The binder covered a surface on the DUF3343 domain-containing protein from Evtepia sp. that was made up of a helical face, neighbouring strands and both ends of the chain.

Target sequence: MMVYLIMCRSLTYAQRVANALERGGIPARVLRSPEELSPAGCSYSVKIAQRNLARALTILHGARLPYLGIYVNSAGYGYQEVTP

Starting binder, a 94-residue minibinder: QNLSPEAADLIESAEDLKEMLREFKNNGRSDPELIQIILIVLNAFYIFVADSPGLRKAIQKIKDKFQKAVKDGDDDDLDDLEDDLDDFIRALAQ

The predicted pose of the binder on its target:
């Protein structure tokens, strides 16, 4: 099962992201970012299901909410950044 | 059809990508953030289909066409891209 993490600069931004997604009907959960993804200064992410990635990014774009990056976790222990 | 939950999830996201492409075509051509979002979604699909050379090829073809359409501004390329994405969706459902 694949999930995506939307990495945010702060808890405040993660809450704003999660709230916007929930208003758009996308279940979203704020969590502390996994340690392997926490370079200095980045500590919170928003988790969403795979099926919702495109809608989620559309919502965040329309709401002009910034994020640091998108990471995918396949049903294992590794995270991989999704780059353009 | 016997569709894995993972394939069903990806098909739903691919249908949403079709709507993003329509938004890009109609309103978003000068929006570099929308271009990046579409590429992120396509690269996520590429990662998902890692074990299928045929599906990886299909996604790469879609990415190349999207990048060409961004450069050229040609609506026909975007229409062809939507058809290719429909083909990708059909392949996932098999």
């Amino acid at each position: 099962m694949m999930v995506y993490l939307i990495m945010c600069r702060s808890l405040t931004y993660a809450q704003r992201v999660a709230n916007a997604l929930e208003r758009g009907g996308i279940p979203a959960r704020v969590l502390r970012s996994p340690e392997e993804l926490s370079p200095a200064g980045c500590s919170y992410s928003v988790k969403i299901a795979q099926r919702n990635l495109a809608r989620a990014l559309t919502i965040l774009h329309g709401a002009r909410l910034p994020y640091l990056g998108i990471y995918v976790n396949s049903a294992g222990y590794g995270y991989q950044e999704v780059t353009p | 059809q016997n569709l894995s939950p993972e394939a069903a999830d990806l098909i739903e996201s691919a249908e949403d990508l079709k709507e993003m492409l329509r938004e890009f075509k109609n309103n978003g051509r000068s929006d570099p953030e929308l271009i990046q979002i579409i590429l992120i979604v396509l690269n996520a699909f590429y990662i998902f289909v890692a074990d299928s050379p045929g599906l990886r090829k299909a996604i790469q073809k879609i990415k190349d066409k999207f990048q060409k359409a961004v450069k050229d501004g040609d609506d026909d390329d975007l229409d062809d891209l939507e058809d290719d994405l429909d083909d990708f969706i059909r392949a996932l459902a098999q």

The binder's first helix lay by target Q50, R51, A54 and R55, while its second ran from target H61 past L57 and P84 to Y4 and M2. All structures and binding changes here were computed, not measured. Each variant was built on, and compared with, the best design up to that point, called the working design.

## Variant 1: F48V

With F48V, predicted engagement of the target strengthened. In the binder's second helix, phenylalanine had rested against target M2 and Q50. Valine kept only M2, and binder A44 gained contact with target V82. A smaller hydrophobic side chain may have let the helix settle closer. This became the working design.

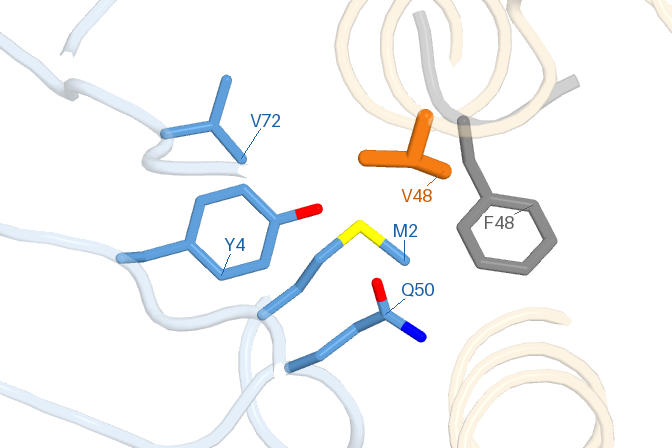
F48V beside target M2, Y4, Q50 and V72, with the old side chain gray, the new one orange and target residues blue. Each close-up shows one of several predicted models, with close polar atoms joined by dashes; the discussion ignores those that don't recur across predictions.

## Variant 2: E33R, A44Q, V48S, D51E

Together, these substitutions worsened modelled binding. Binder R33 traded a hydrogen bond to target H61 for one to Y67, Q44 and S48 both hydrogen-bonded to target Q50, and loop position 51 stayed uninvolved. Position 44 also lost target V82. Polar groups may have suited this largely hydrophobic patch poorly, though no substitution was isolated.

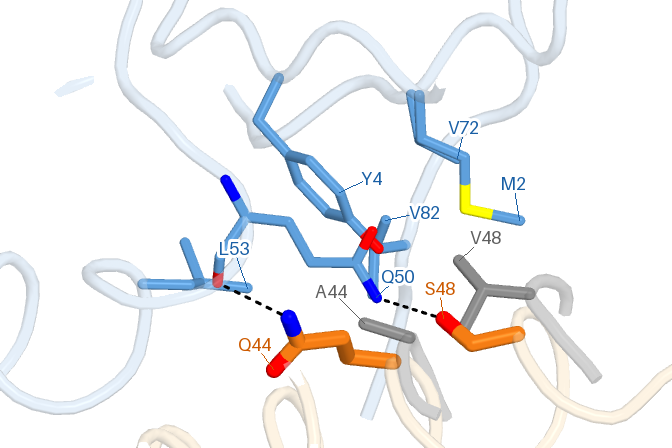
A44Q and V48S with target M2, Y4, Q50, L53, V72 and V82.

## Variant 3: I37L

I37L left predicted affinity about where it was. Both side chains lay against target L57 and H61, suggesting that this second-helix site accepted either branching pattern. The working design kept isoleucine.

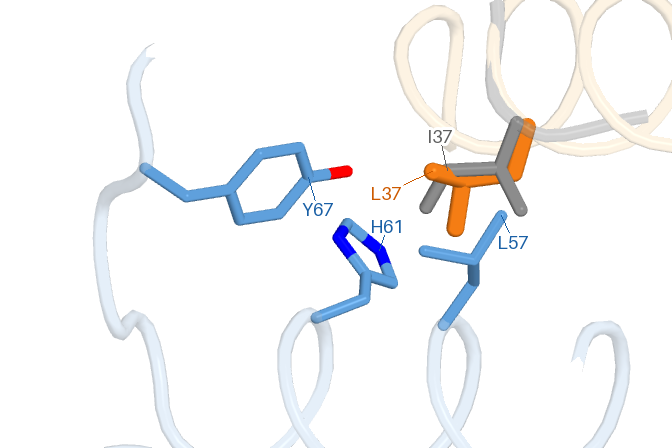
I37L with target L57, H61 and Y67.

## Variant 4: A7R, D9I, Q36T, I40A

This set was predicted to be highly detrimental to binding, and the binder could not be placed reliably. Binder A7 had been uninvolved, D9 had met target Q50 and R51, and Q36 had met target P84. Binder I40 had spanned target L57, I70, V82 and P84, so shortening that hydrophobic anchor was a plausible but unproven cause.

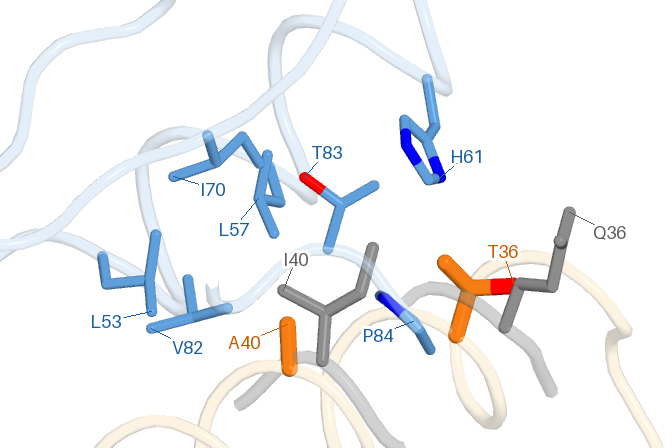
I40A and Q36T with target L53, L57, H61, I70, V82, T83 and P84.

## Variant 5: D9A, L10F, E12K, L17F

The computed effect of these first-helix substitutions on binding was negligible, and none was kept. Binder A9 largely withdrew from target Q50 and R51, while K12 stayed against target R51 and brought a like charge near R55. Both phenylalanines only grazed the target. The contacts did not explain why the less favorable charges cost so little.

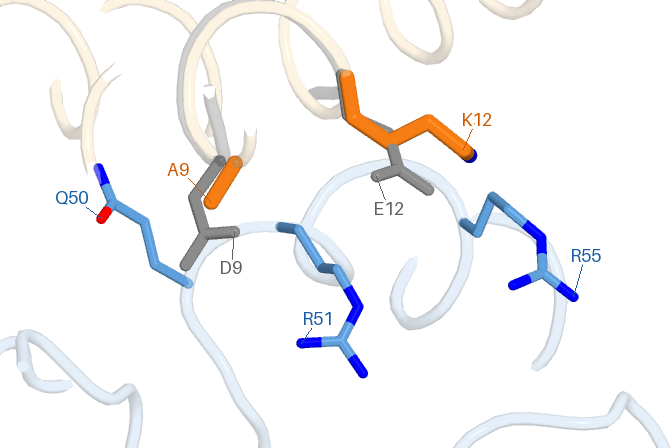
E12K and D9A with target Q50, R51 and R55.

## Variant 6: L17F, M20F, L34Q, V48P

Predicted engagement fell sharply with this combination. Binder F20 and P48 still met target A54 and M2, respectively, while positions 17 and 34 remained marginal. However, binder D9 left target Q50 and R51, and binder D31 lost its hydrogen bond to target H61. Proline lacks the backbone hydrogen a helix needs and may have distorted this one, but it was not tried alone.

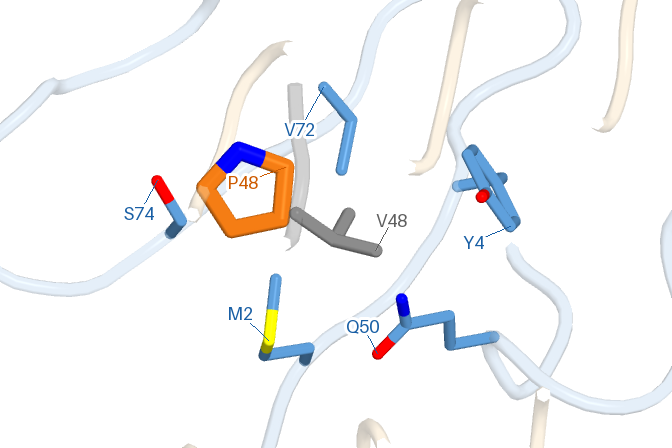
V48P with target M2, Y4, Q50, V72 and S74.

## Variant 7: A8I

Modelled binding held steady with A8I, which was not kept. Neither side chain at this first-helix position made lasting contact with the target. Nearby, binder L10 gained target Q50 as D9 lost it, and binder E12 lost target R51, with little net consequence.

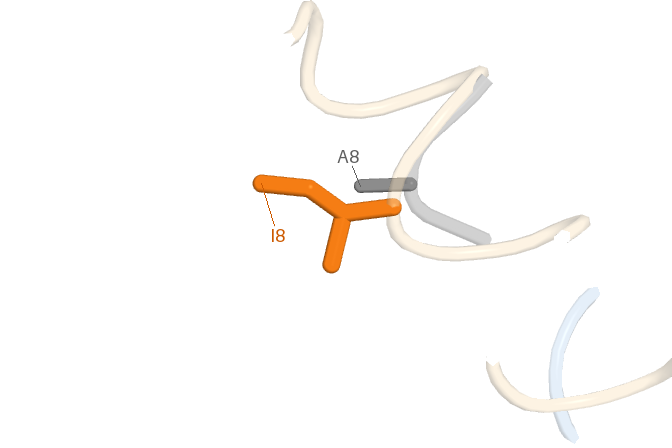
A8I, with no target residue close enough to draw.

## Variant 8: S13L, D16G, Q36K, I37L

These substitutions improved predicted affinity. In the first helix, S13 had touched target R51, whereas leucine lay against target L53 and A54. Glycine 16 gave up most of the contact with target R55, and binder positions 36 and 37 kept their partners.

The new hydrophobic contact at position 13 was a plausible contributor, and I37L had been neutral alone, but the gain could not be assigned to one substitution. All four entered the working design.

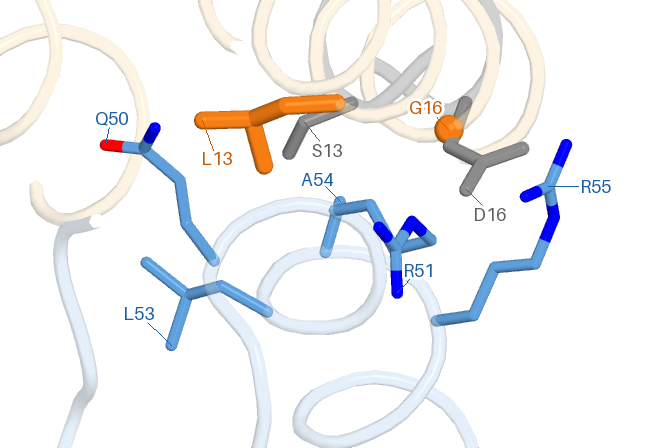
S13L and D16G with target Q50, R51, L53, A54 and R55.

## Variant 9: L34F

L34F was predicted to be neutral for binding and was not kept. Leucine in the second helix had only brushed target H61, and phenylalanine packed against it. Binder E33 lost its own contact with that histidine, which may have offset any benefit.

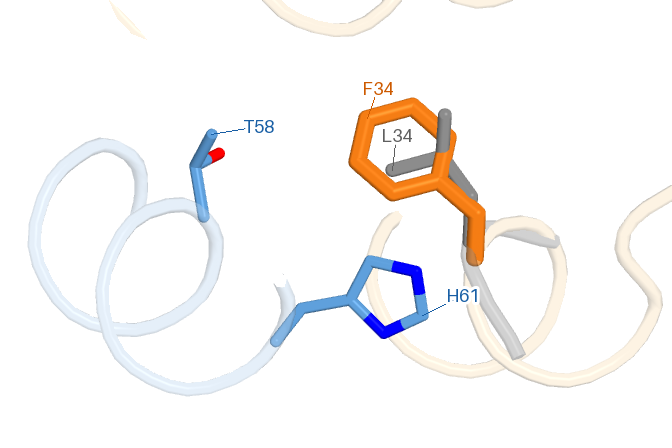
L34F with target T58 and H61.

## Variant 10: E12H, D31N, L37V, V41M

This combination reduced computed binding. Binder H12 lacked the glutamate's salt bridge to target R55, and N31 lacked the aspartate's hydrogen bond to target H61. Binder V37 kept its partners, and M41 extended beyond target A54 to L53 and L57. The lost acidic interactions may have outweighed both this extra packing and a restored bond from binder E33 to target H61.

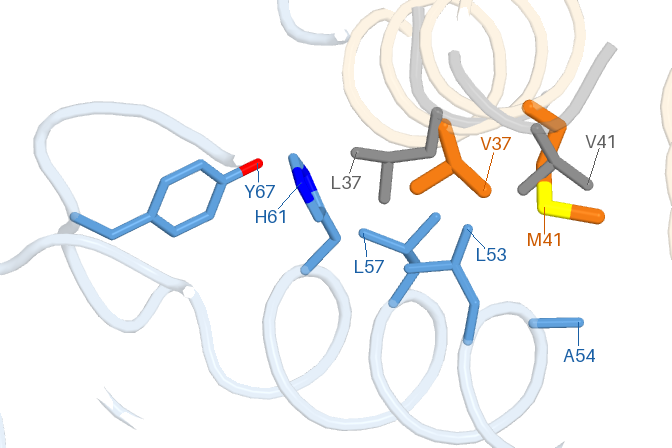
V41M and L37V with target L53, A54, L57, H61 and Y67.

## Variant 11: E23F

Predicted engagement weakened with E23F. The first-helix glutamate had skimmed target T58, and the ring only skimmed target H61. Meanwhile, binder E33 lost target H61 and binder I40 lost target L57. The bulky group seemed to disturb existing packing without adding much of its own.

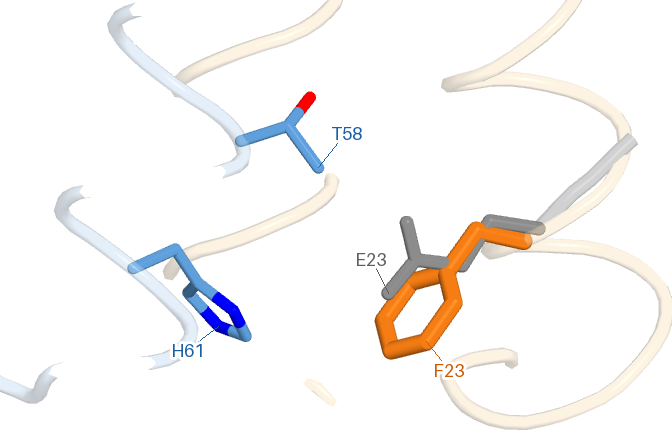
E23F with target T58 and H61.

## Variant 12: D77L

D77L made little difference to modelled binding. This position in the binder's fourth helix had no steady target contact with either side chain, which probably explained the indifference. Aspartate was retained.

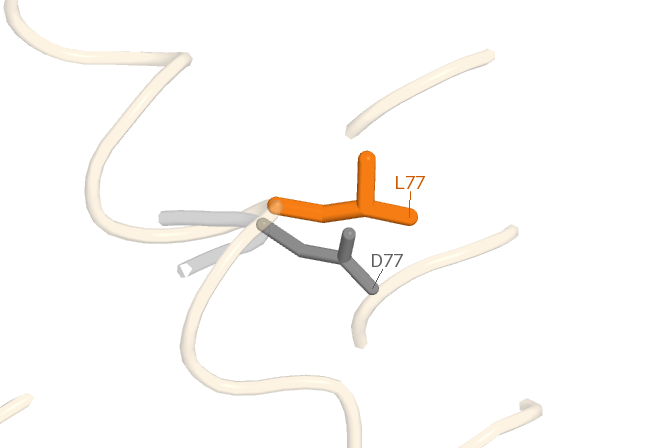
D77L, with no target residue within drawing range.

## Variant 13: E33T

E33T left predicted affinity essentially unchanged. Threonine sat against target H61 as glutamate had, so this second-helix contact apparently did not need a negative charge. The working design kept glutamate.

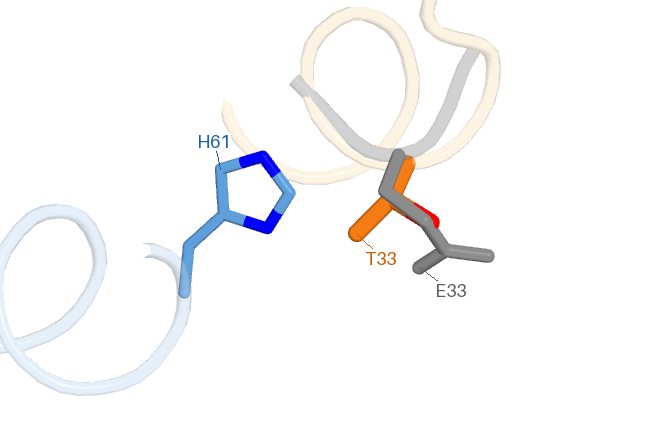
E33T with target H61.

## Variant 14: L13W, D31S, V41T, A44I

These substitutions were predicted to harm binding severely, and no dependable bound arrangement emerged. All altered contact positions: binder L13 had met target L53 and A54, D31 had bonded to target H61, V41 had met target A54, and A44 had met target Y4. Crowding by tryptophan or loss of the hydrogen bond could have contributed, but the effects could not be separated.

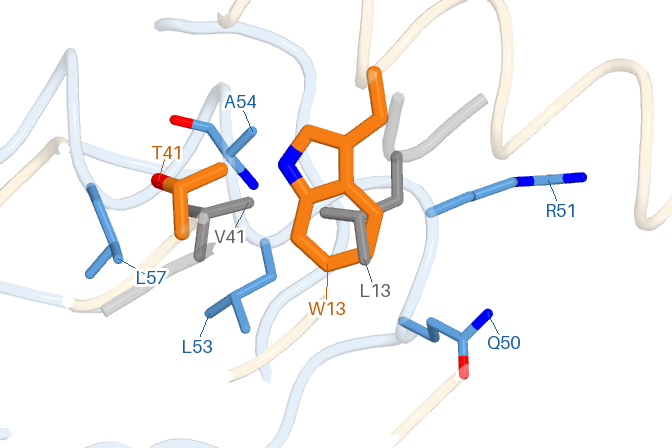
L13W and V41T with target Q50, R51, L53, A54 and L57.

## Variant 15: L13A, L17F, V41I, A44R

Computed binding with this set was comparable to the working design, which stayed in place. Binder A13 left target L53 and A54 for R51, F17 remained marginal, and I41 picked up target L53. Binder R44 hydrogen-bonded to target Y4 and reached V72 and V82. These gains may have balanced the lost leucine packing, and position 44 evidently had room for a long, flexible side chain in this context.

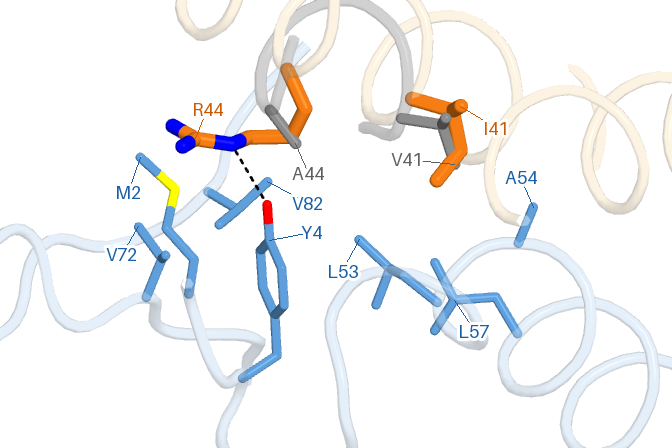
A44R and V41I with target M2, Y4, L53, A54, L57, V72 and V82.

## Variant 16: D31L

D31L lowered predicted engagement and was not kept. The aspartate, in the loop between the binder's first two helices, had hydrogen-bonded to target H61, while leucine made no steady contact. This single substitution suggested that the bond mattered, in line with the poorer variants carrying asparagine or serine here.

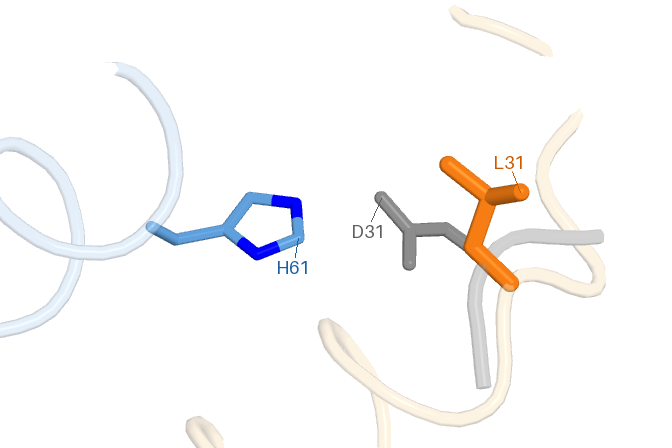
D31L with target H61.

## What the predictions favored

The best design overall was variant 8, carrying F48V, S13L, D16G, Q36K and I37L. Its modelled interface was confident, and its predicted binding was far better than that of the starting binder.

Final sequence: QNLSPEAADLIELAEGLKEMLREFKNNGRSDPELIKLILIVLNAFYIVVADSPGLRKAIQKIKDKFQKAVKDGDDDDLDDLEDDLDDFIRALAQ

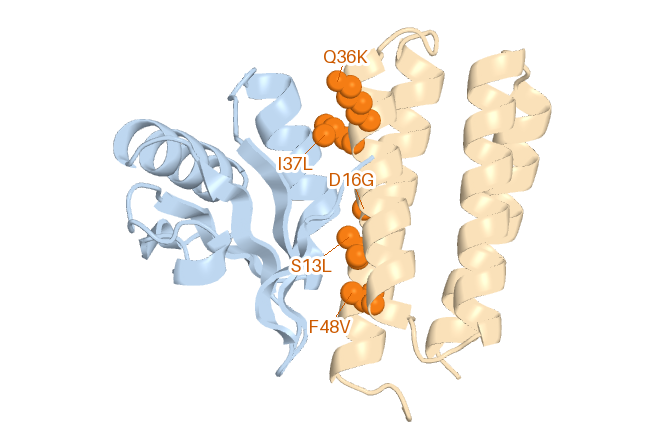
The final complex, with the target pale blue, the binder pale orange and side chains that differ from the start as orange spheres.

The predictions favored a hydrophobic center on the binder: I40 against target L57, V82 and P84, leucine or isoleucine at 37 against target L57 and H61, and I47 against target V72 and Q80. Binder L13 and V41 covered the target's L53–A54 patch, although other residues were tolerated there in combination. The clearest single-position preferences were valine over phenylalanine at 48, beside target M2, and aspartate at 31, bonded to target H61.

Polar contacts completed the interface. Binder N43 bonded to the backbone of target T83 and P84, and binder D9, E12 and E19 paired with target R51 and R55, though the charges at 9 and 12 appeared dispensable in one combination.

The predictions argued against a hydrophobic replacement for binder D31 or an aromatic ring at 23. Less certainly, because they appeared only in combinations, alanine at 40, proline at 48 and tryptophan at 13 were also choices to avoid.